Side-chain recognition between a nanobody and a DUF1439 protein

The target was a DUF1439 domain-containing protein from Pseudomonadota, and the sequence used may represent a single domain of it.

Target sequence: MTSSKLHPARRTALRLTAAALGACLLSSCASVLGPRQVELPLHKLQSSLDKRFPINERLLDIFDVQLTRPQLSLVPDQDRVALAVDASVAPPFARAWAGNVAFSGRLYIDPGRAAVMMAEPRVDRLQLGNPDAERQLTRVANTLIDTVARDMPVYAFDQSDLRYAGVQFVPTRIQTTRTGLLVTLEPAK

Starting nanobody: QVQLVESGGGLVQAGDSLRLSCAASGRTSRILLMAWFRQAPGKEREFVAAIVWSGSITYYADSVRGRFTISKDNAKNTVNLRMNSLKSEDTAIYYCAAVVPPAGFLLSPRRFKDYWGQGTQVTVSS

The site combined helical faces, including target V140, L144 and V148, with strand and loop segments around I55 to F63, P91 to A94 and M152 to A156. Numbering runs sequentially along each chain rather than by an antibody scheme. All structures and binding effects here are computed predictions, not experimental findings. Each mutant was made from, and compared with, the best design up to that point, called the template.

1. The complex bearing A103W was predicted to be looser than the template's. In CDR3, binder A103 had only grazed target M152. An indole may have been too bulky for this spot, but the mutant could not be placed reliably, so the cause remained uncertain.

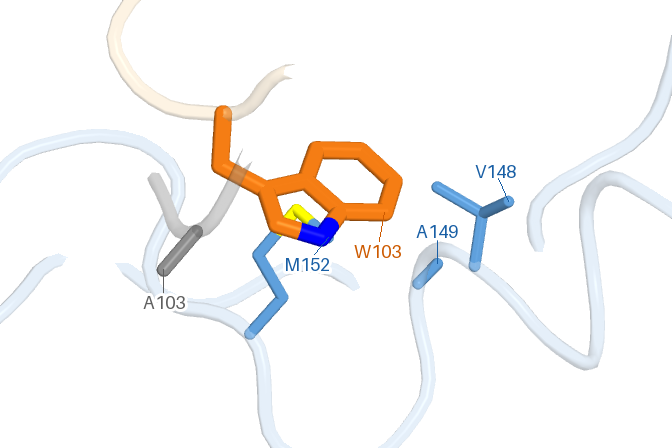
A103W overlaid on the template's pose near target V148, A149 and M152, with the old side chain gray, the new one orange and target residues blue. Dashes in these pictures mark polar contacts in a single prediction; the description keeps to bonds found in a majority of the models.

2. With V52I+K113R, the nanobody was expected to bind about as well as the template. Neither position, in CDR2 and CDR3 respectively, held a steady target contact before or after these conservative edits. Binder D114 no longer lay close to the like-charged target D61, but no net benefit followed.

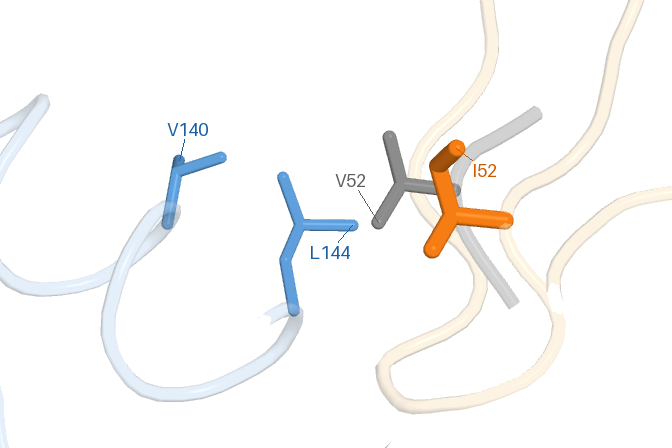
V52I with target V140 and L144.

3. S54T+D114F gave a looser predicted binder. In CDR2, S54 had just brushed target L144, while D114 in CDR3 had lain against target L59 and L60 and hydrogen-bonded to the L60 backbone. A phenyl ring cannot replace a carboxylate as a hydrogen-bond partner, which may have mattered. However, no dependable pose emerged, and the edits could not be separated.

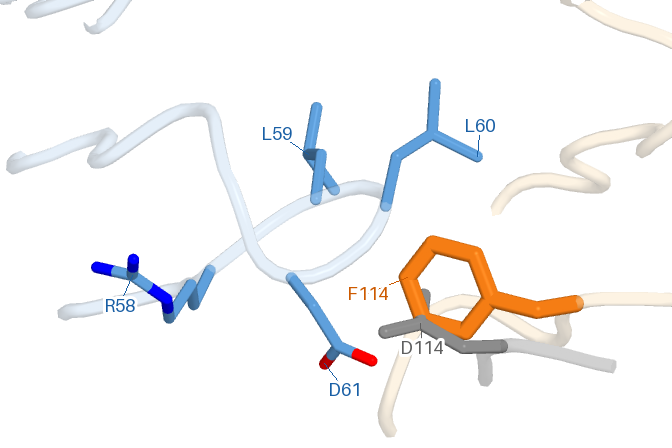
D114F with target R58, L59, L60 and D61.

4. The consequence of F105I was roughly preserved binding in the prediction. The CDR3 phenylalanine had rested on target F103, V148 and M152. Isoleucine kept the hydrophobic character in a smaller shape, but its pose was uncertain, leaving open whether it occupied the same patch.

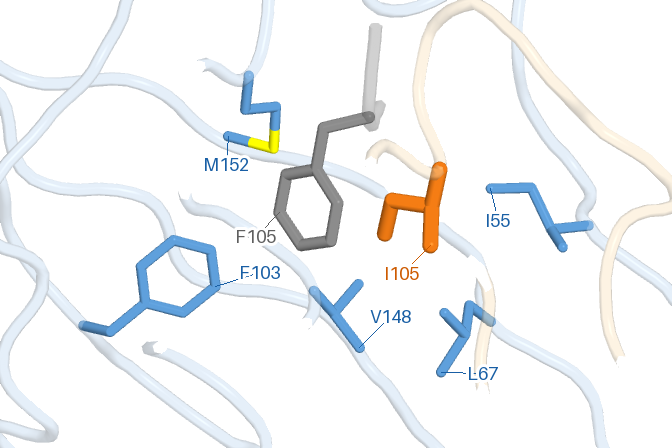
F105I with target I55, L67, F103, V148 and M152.

5. The complex carrying L32H was computed to be looser. Binder L32, in CDR1, had made a nonpolar contact with L144 on a target helix. A polar imidazole is plausibly a poor partner for leucine, although there was no trustworthy pose to confirm this.

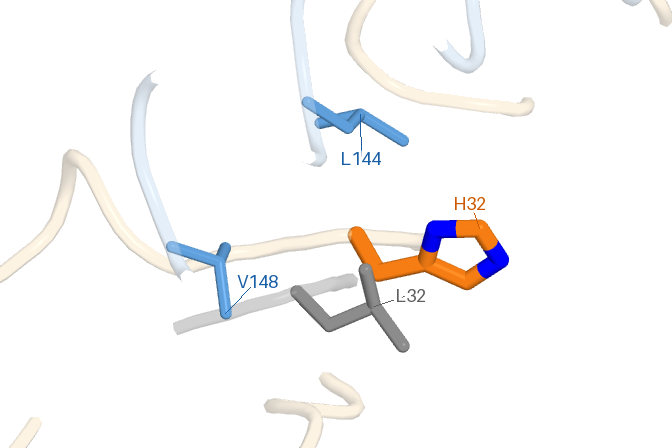
L32H with target L144 and V148.

6. As for A97L+V99Y, the mutant was predicted to bind more loosely. At the base of CDR3, A97 had touched target L60, and V99 both L59 and L60. Enlarging both side chains may have crowded those leucines, but the mutant's placement was unresolved and neither edit could be singled out.

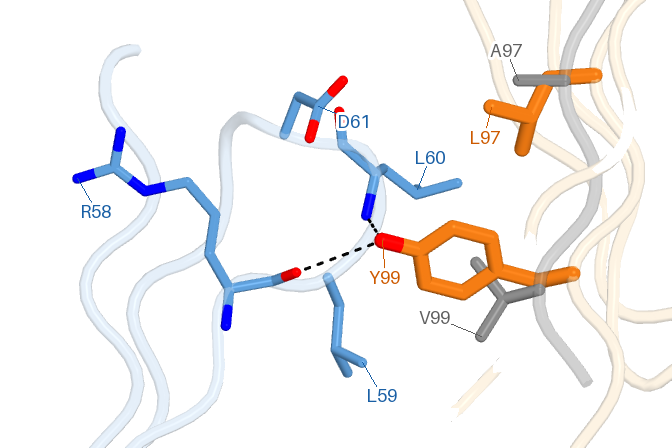
V99Y and A97L with target R58, L59, L60 and D61.

7. G104N+D114F produced a weaker modelled binder. G104, in CDR3, had made only glancing contact with target M152, and the template's D114 had hydrogen-bonded to the target L60 backbone. Again no reliable pose was found. D114F was shared with mutant 3, which made it a suspect, but it was not tested alone.

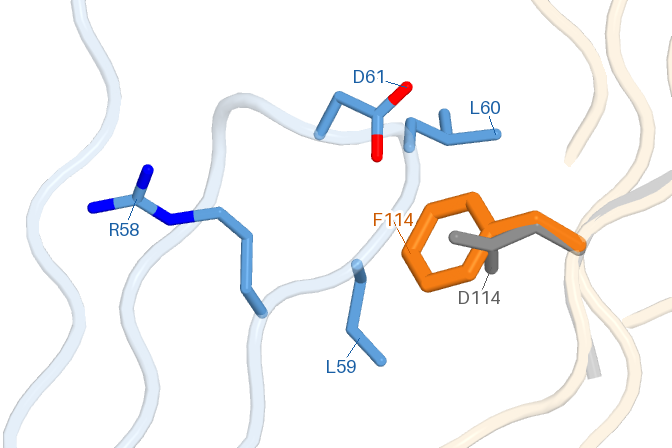
D114F overlaid on the template's pose near target R58, L59, L60 and D61.

8. V52I alone strengthened predicted binding and became the template. Where valine had lacked a steady contact, the slightly longer isoleucine reached target V140. Binder F47 also met target P92, S54 settled against target L144, and D114 was no longer close to target D61. Better nonpolar packing was a likely reason, though the contacts did not explain why the same edit brought no gain alongside K113R.

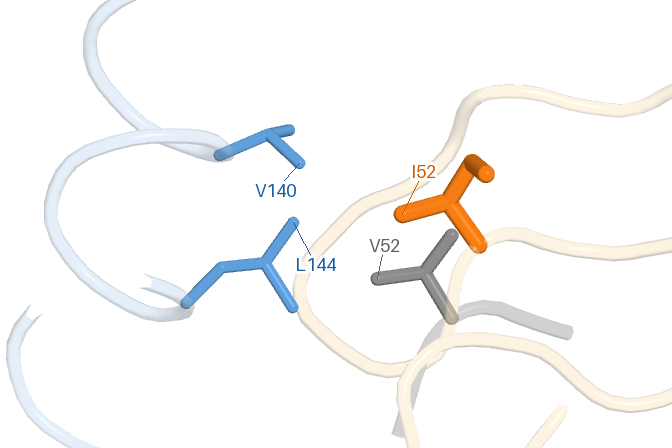
V52I with target V140 and L144.

9. The complex with S56G+G104S was predicted to be far tighter, and both edits were carried forward. G104 had skimmed target M152 and P153, whereas serine sat against P153 and hydrogen-bonded to its backbone. Position 56, in CDR2, had no steady contact in either form. Binder Y59, F105 and L106 gained contacts with target P92, M152 and F53 respectively, while S54 left target L144. The small polar serine may have anchored CDR3, but glycine could also have helped by letting CDR2 adjust.

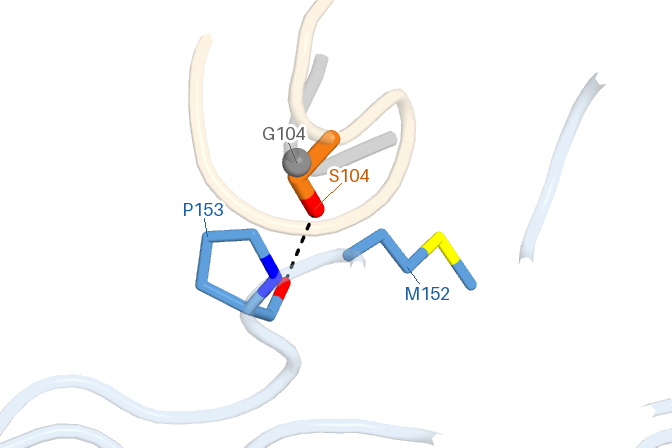
G104S with target M152 and P153.

10. With D114E, the nanobody was expected to bind much like the template. In this template D114 touched target L60 without a hydrogen bond. The longer glutamate kept that contact and bonded to the L60 backbone, yet this brought no clear gain, and the edit was not retained.

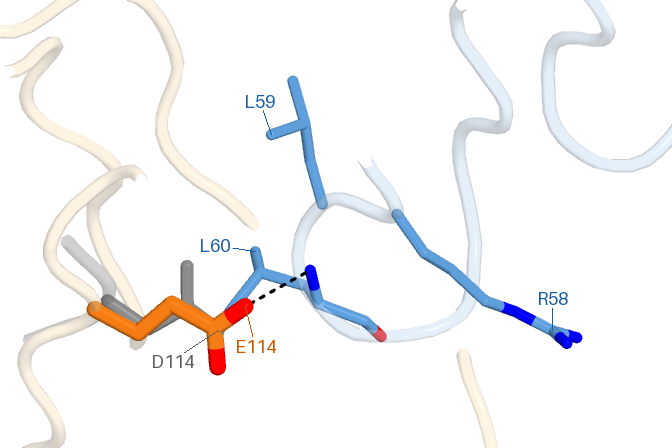
D114E with target R58, L59 and L60.

11. V99T+S104R made a far looser predicted binder. T99 kept valine's contact with target L60 but lost L59. R104 gave up the serine's hydrogen bond and packing at target P153, and put its positive charge near target R113. Binder I57, F105 and L107 lost target Q136, M152 and V154 respectively, although L33 gained target L60. Charge repulsion and a polar group beside the leucines could each have contributed.

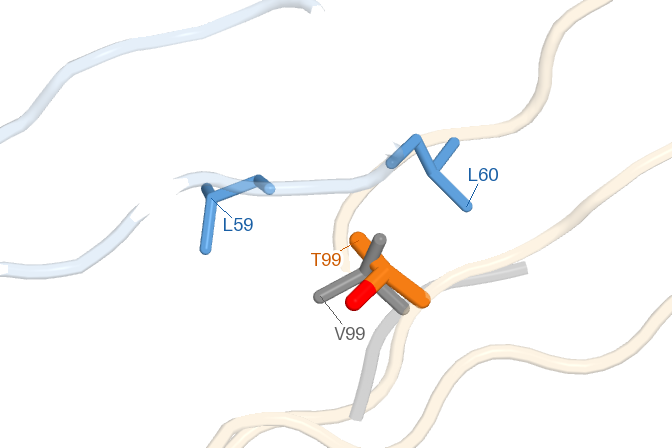
V99T with target L59 and L60.

12. F105I+D114E resulted in stronger computed binding, and this mutant became the template. I105 held target V148 and M152 but released target F103. E114 added a hydrogen bond to the backbone of target L60, and binder L106 formed a backbone hydrogen bond to target R52. Each edit had been about neutral alone, F105I on an earlier template. The smaller side chain may have let CDR3 settle, with a benefit that depended on E114 or on the edits already adopted.

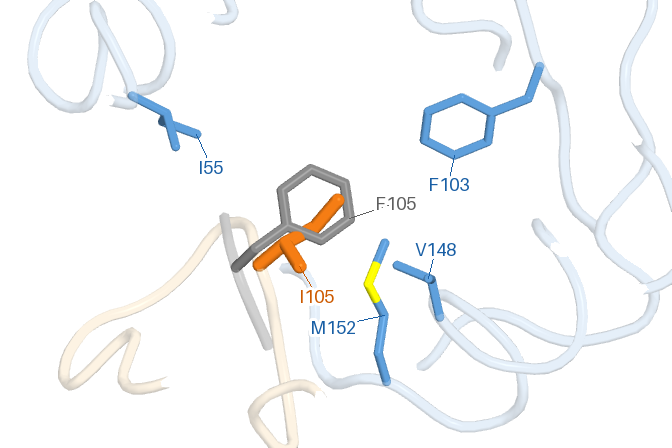
F105I with target I55, F103, V148 and M152.

13. The complex bearing G55F+E114M was predicted to be far looser. In CDR2, F55 lay against target V140, which glycine had scarcely reached. M114 contacted target L59 and L60 but lost the backbone hydrogen bond, and binder I57 lost target Q136. The added nonpolar contact evidently did not compensate, perhaps because of the missing bond or because CDR2 needed glycine's flexibility.

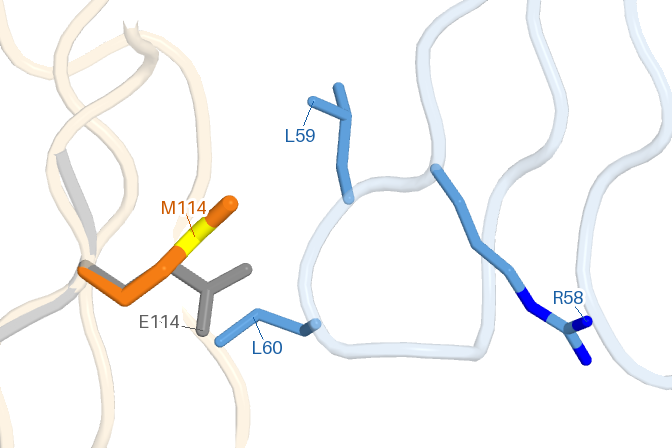
E114M with target R58, L59 and L60.

14. With L33F+V99A, the nanobody was expected to bind far more loosely. L33, in CDR1, had leaned on target F63, and V99 on target L59 and L60. The larger ring may have crowded F63, or alanine may have left a gap beside the leucines. Without a credible pose, both explanations remained conjecture.

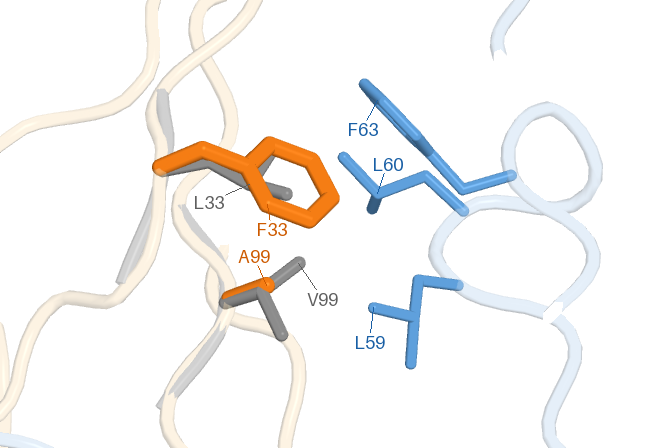
L33F and V99A overlaid on the template's pose near target L59, L60 and F63.

15. S104G+I105F, which restored both starting residues, yielded a looser modelled binder. G104 lost the hydrogen bond to target P153 and hardly touched it. F105 kept target V148 and M152, added I55 and made a backbone hydrogen bond to R52. Elsewhere, binder P101, L106 and S108 gained contacts, but L106 lost its bond to target R52 and its contact with V154, and R110 lost target I55. This suggested a less favorable seating of CDR3, without showing which reversal was responsible.

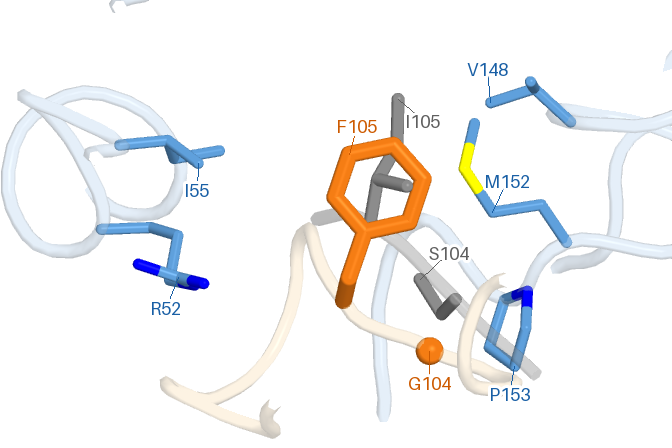
I105F and S104G with target R52, I55, V148, M152 and P153.

16. The predicted consequence of S104T+L107S was greatly weakened binding. T104 still touched target P153 but, despite its hydroxyl, made no hydrogen bond there. L107, in CDR3, had covered target P153, V154 and Y155, of which serine retained only Y155. Binder R30, I57 and I105 lost target T147, Q136 and V148 respectively, despite new contacts from I57 to V140 and L106 to L49. Both the lost bond and the reduced hydrophobic cover were plausible causes.

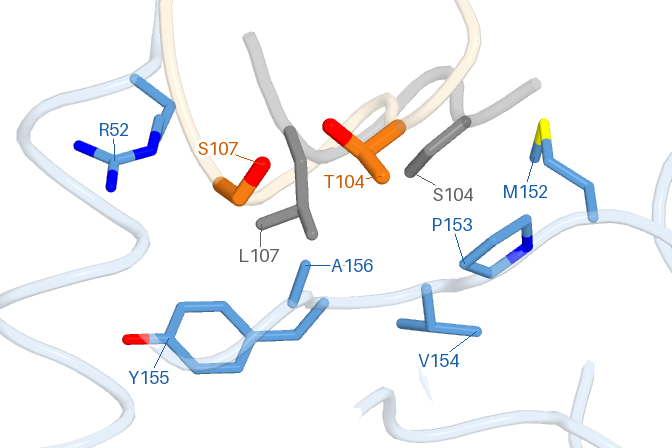
L107S and S104T with target R52, M152, P153, V154, Y155 and A156.

The best design was mutant 12, carrying V52I+S56G+G104S+F105I+D114E. It was predicted to bind far better than the starting nanobody, and its interface was modelled with confidence.

Final nanobody: QVQLVESGGGLVQAGDSLRLSCAASGRTSRILLMAWFRQAPGKEREFVAAIIWSGGITYYADSVRGRFTISKDNAKNTVNLRMNSLKSEDTAIYYCAAVVPPASILLSPRRFKEYWGQGTQVTVSS

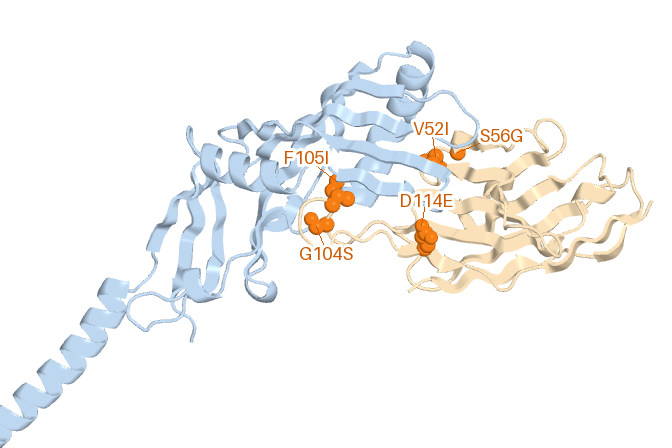
The final complex, with the target pale blue, the binder pale orange and side chains that differ from the start shown as orange spheres.

The predictions favored a largely hydrophobic binder surface secured by well-placed hydrogen bonds. Target L59 and L60 were served by compact binder A97 and V99, with F37, F112 and W116 around them. Target F63 and the loop from P91 to A94 were covered by binder residues including L33, F47, Y59 and I52, which in the final model lay against F63. Along target V148 and M152 to Y155, the preference was for aliphatic I105, L106 and L107. The favored polar partners were a small serine at binder 104 for the target P153 backbone and a glutamate at 114 for the L60 backbone, while binder R110 formed a salt bridge with target E57. Glycine at binder 56 accompanied the largest predicted gain.

The predictions argued against histidine at binder 32 and tryptophan at 103. Less directly, because the edits came in pairs, they disfavored changing the size or polarity of V99, replacing S104, shortening L107, adding bulk at 33, 55 or 97, and putting a nonpolar side chain at 114.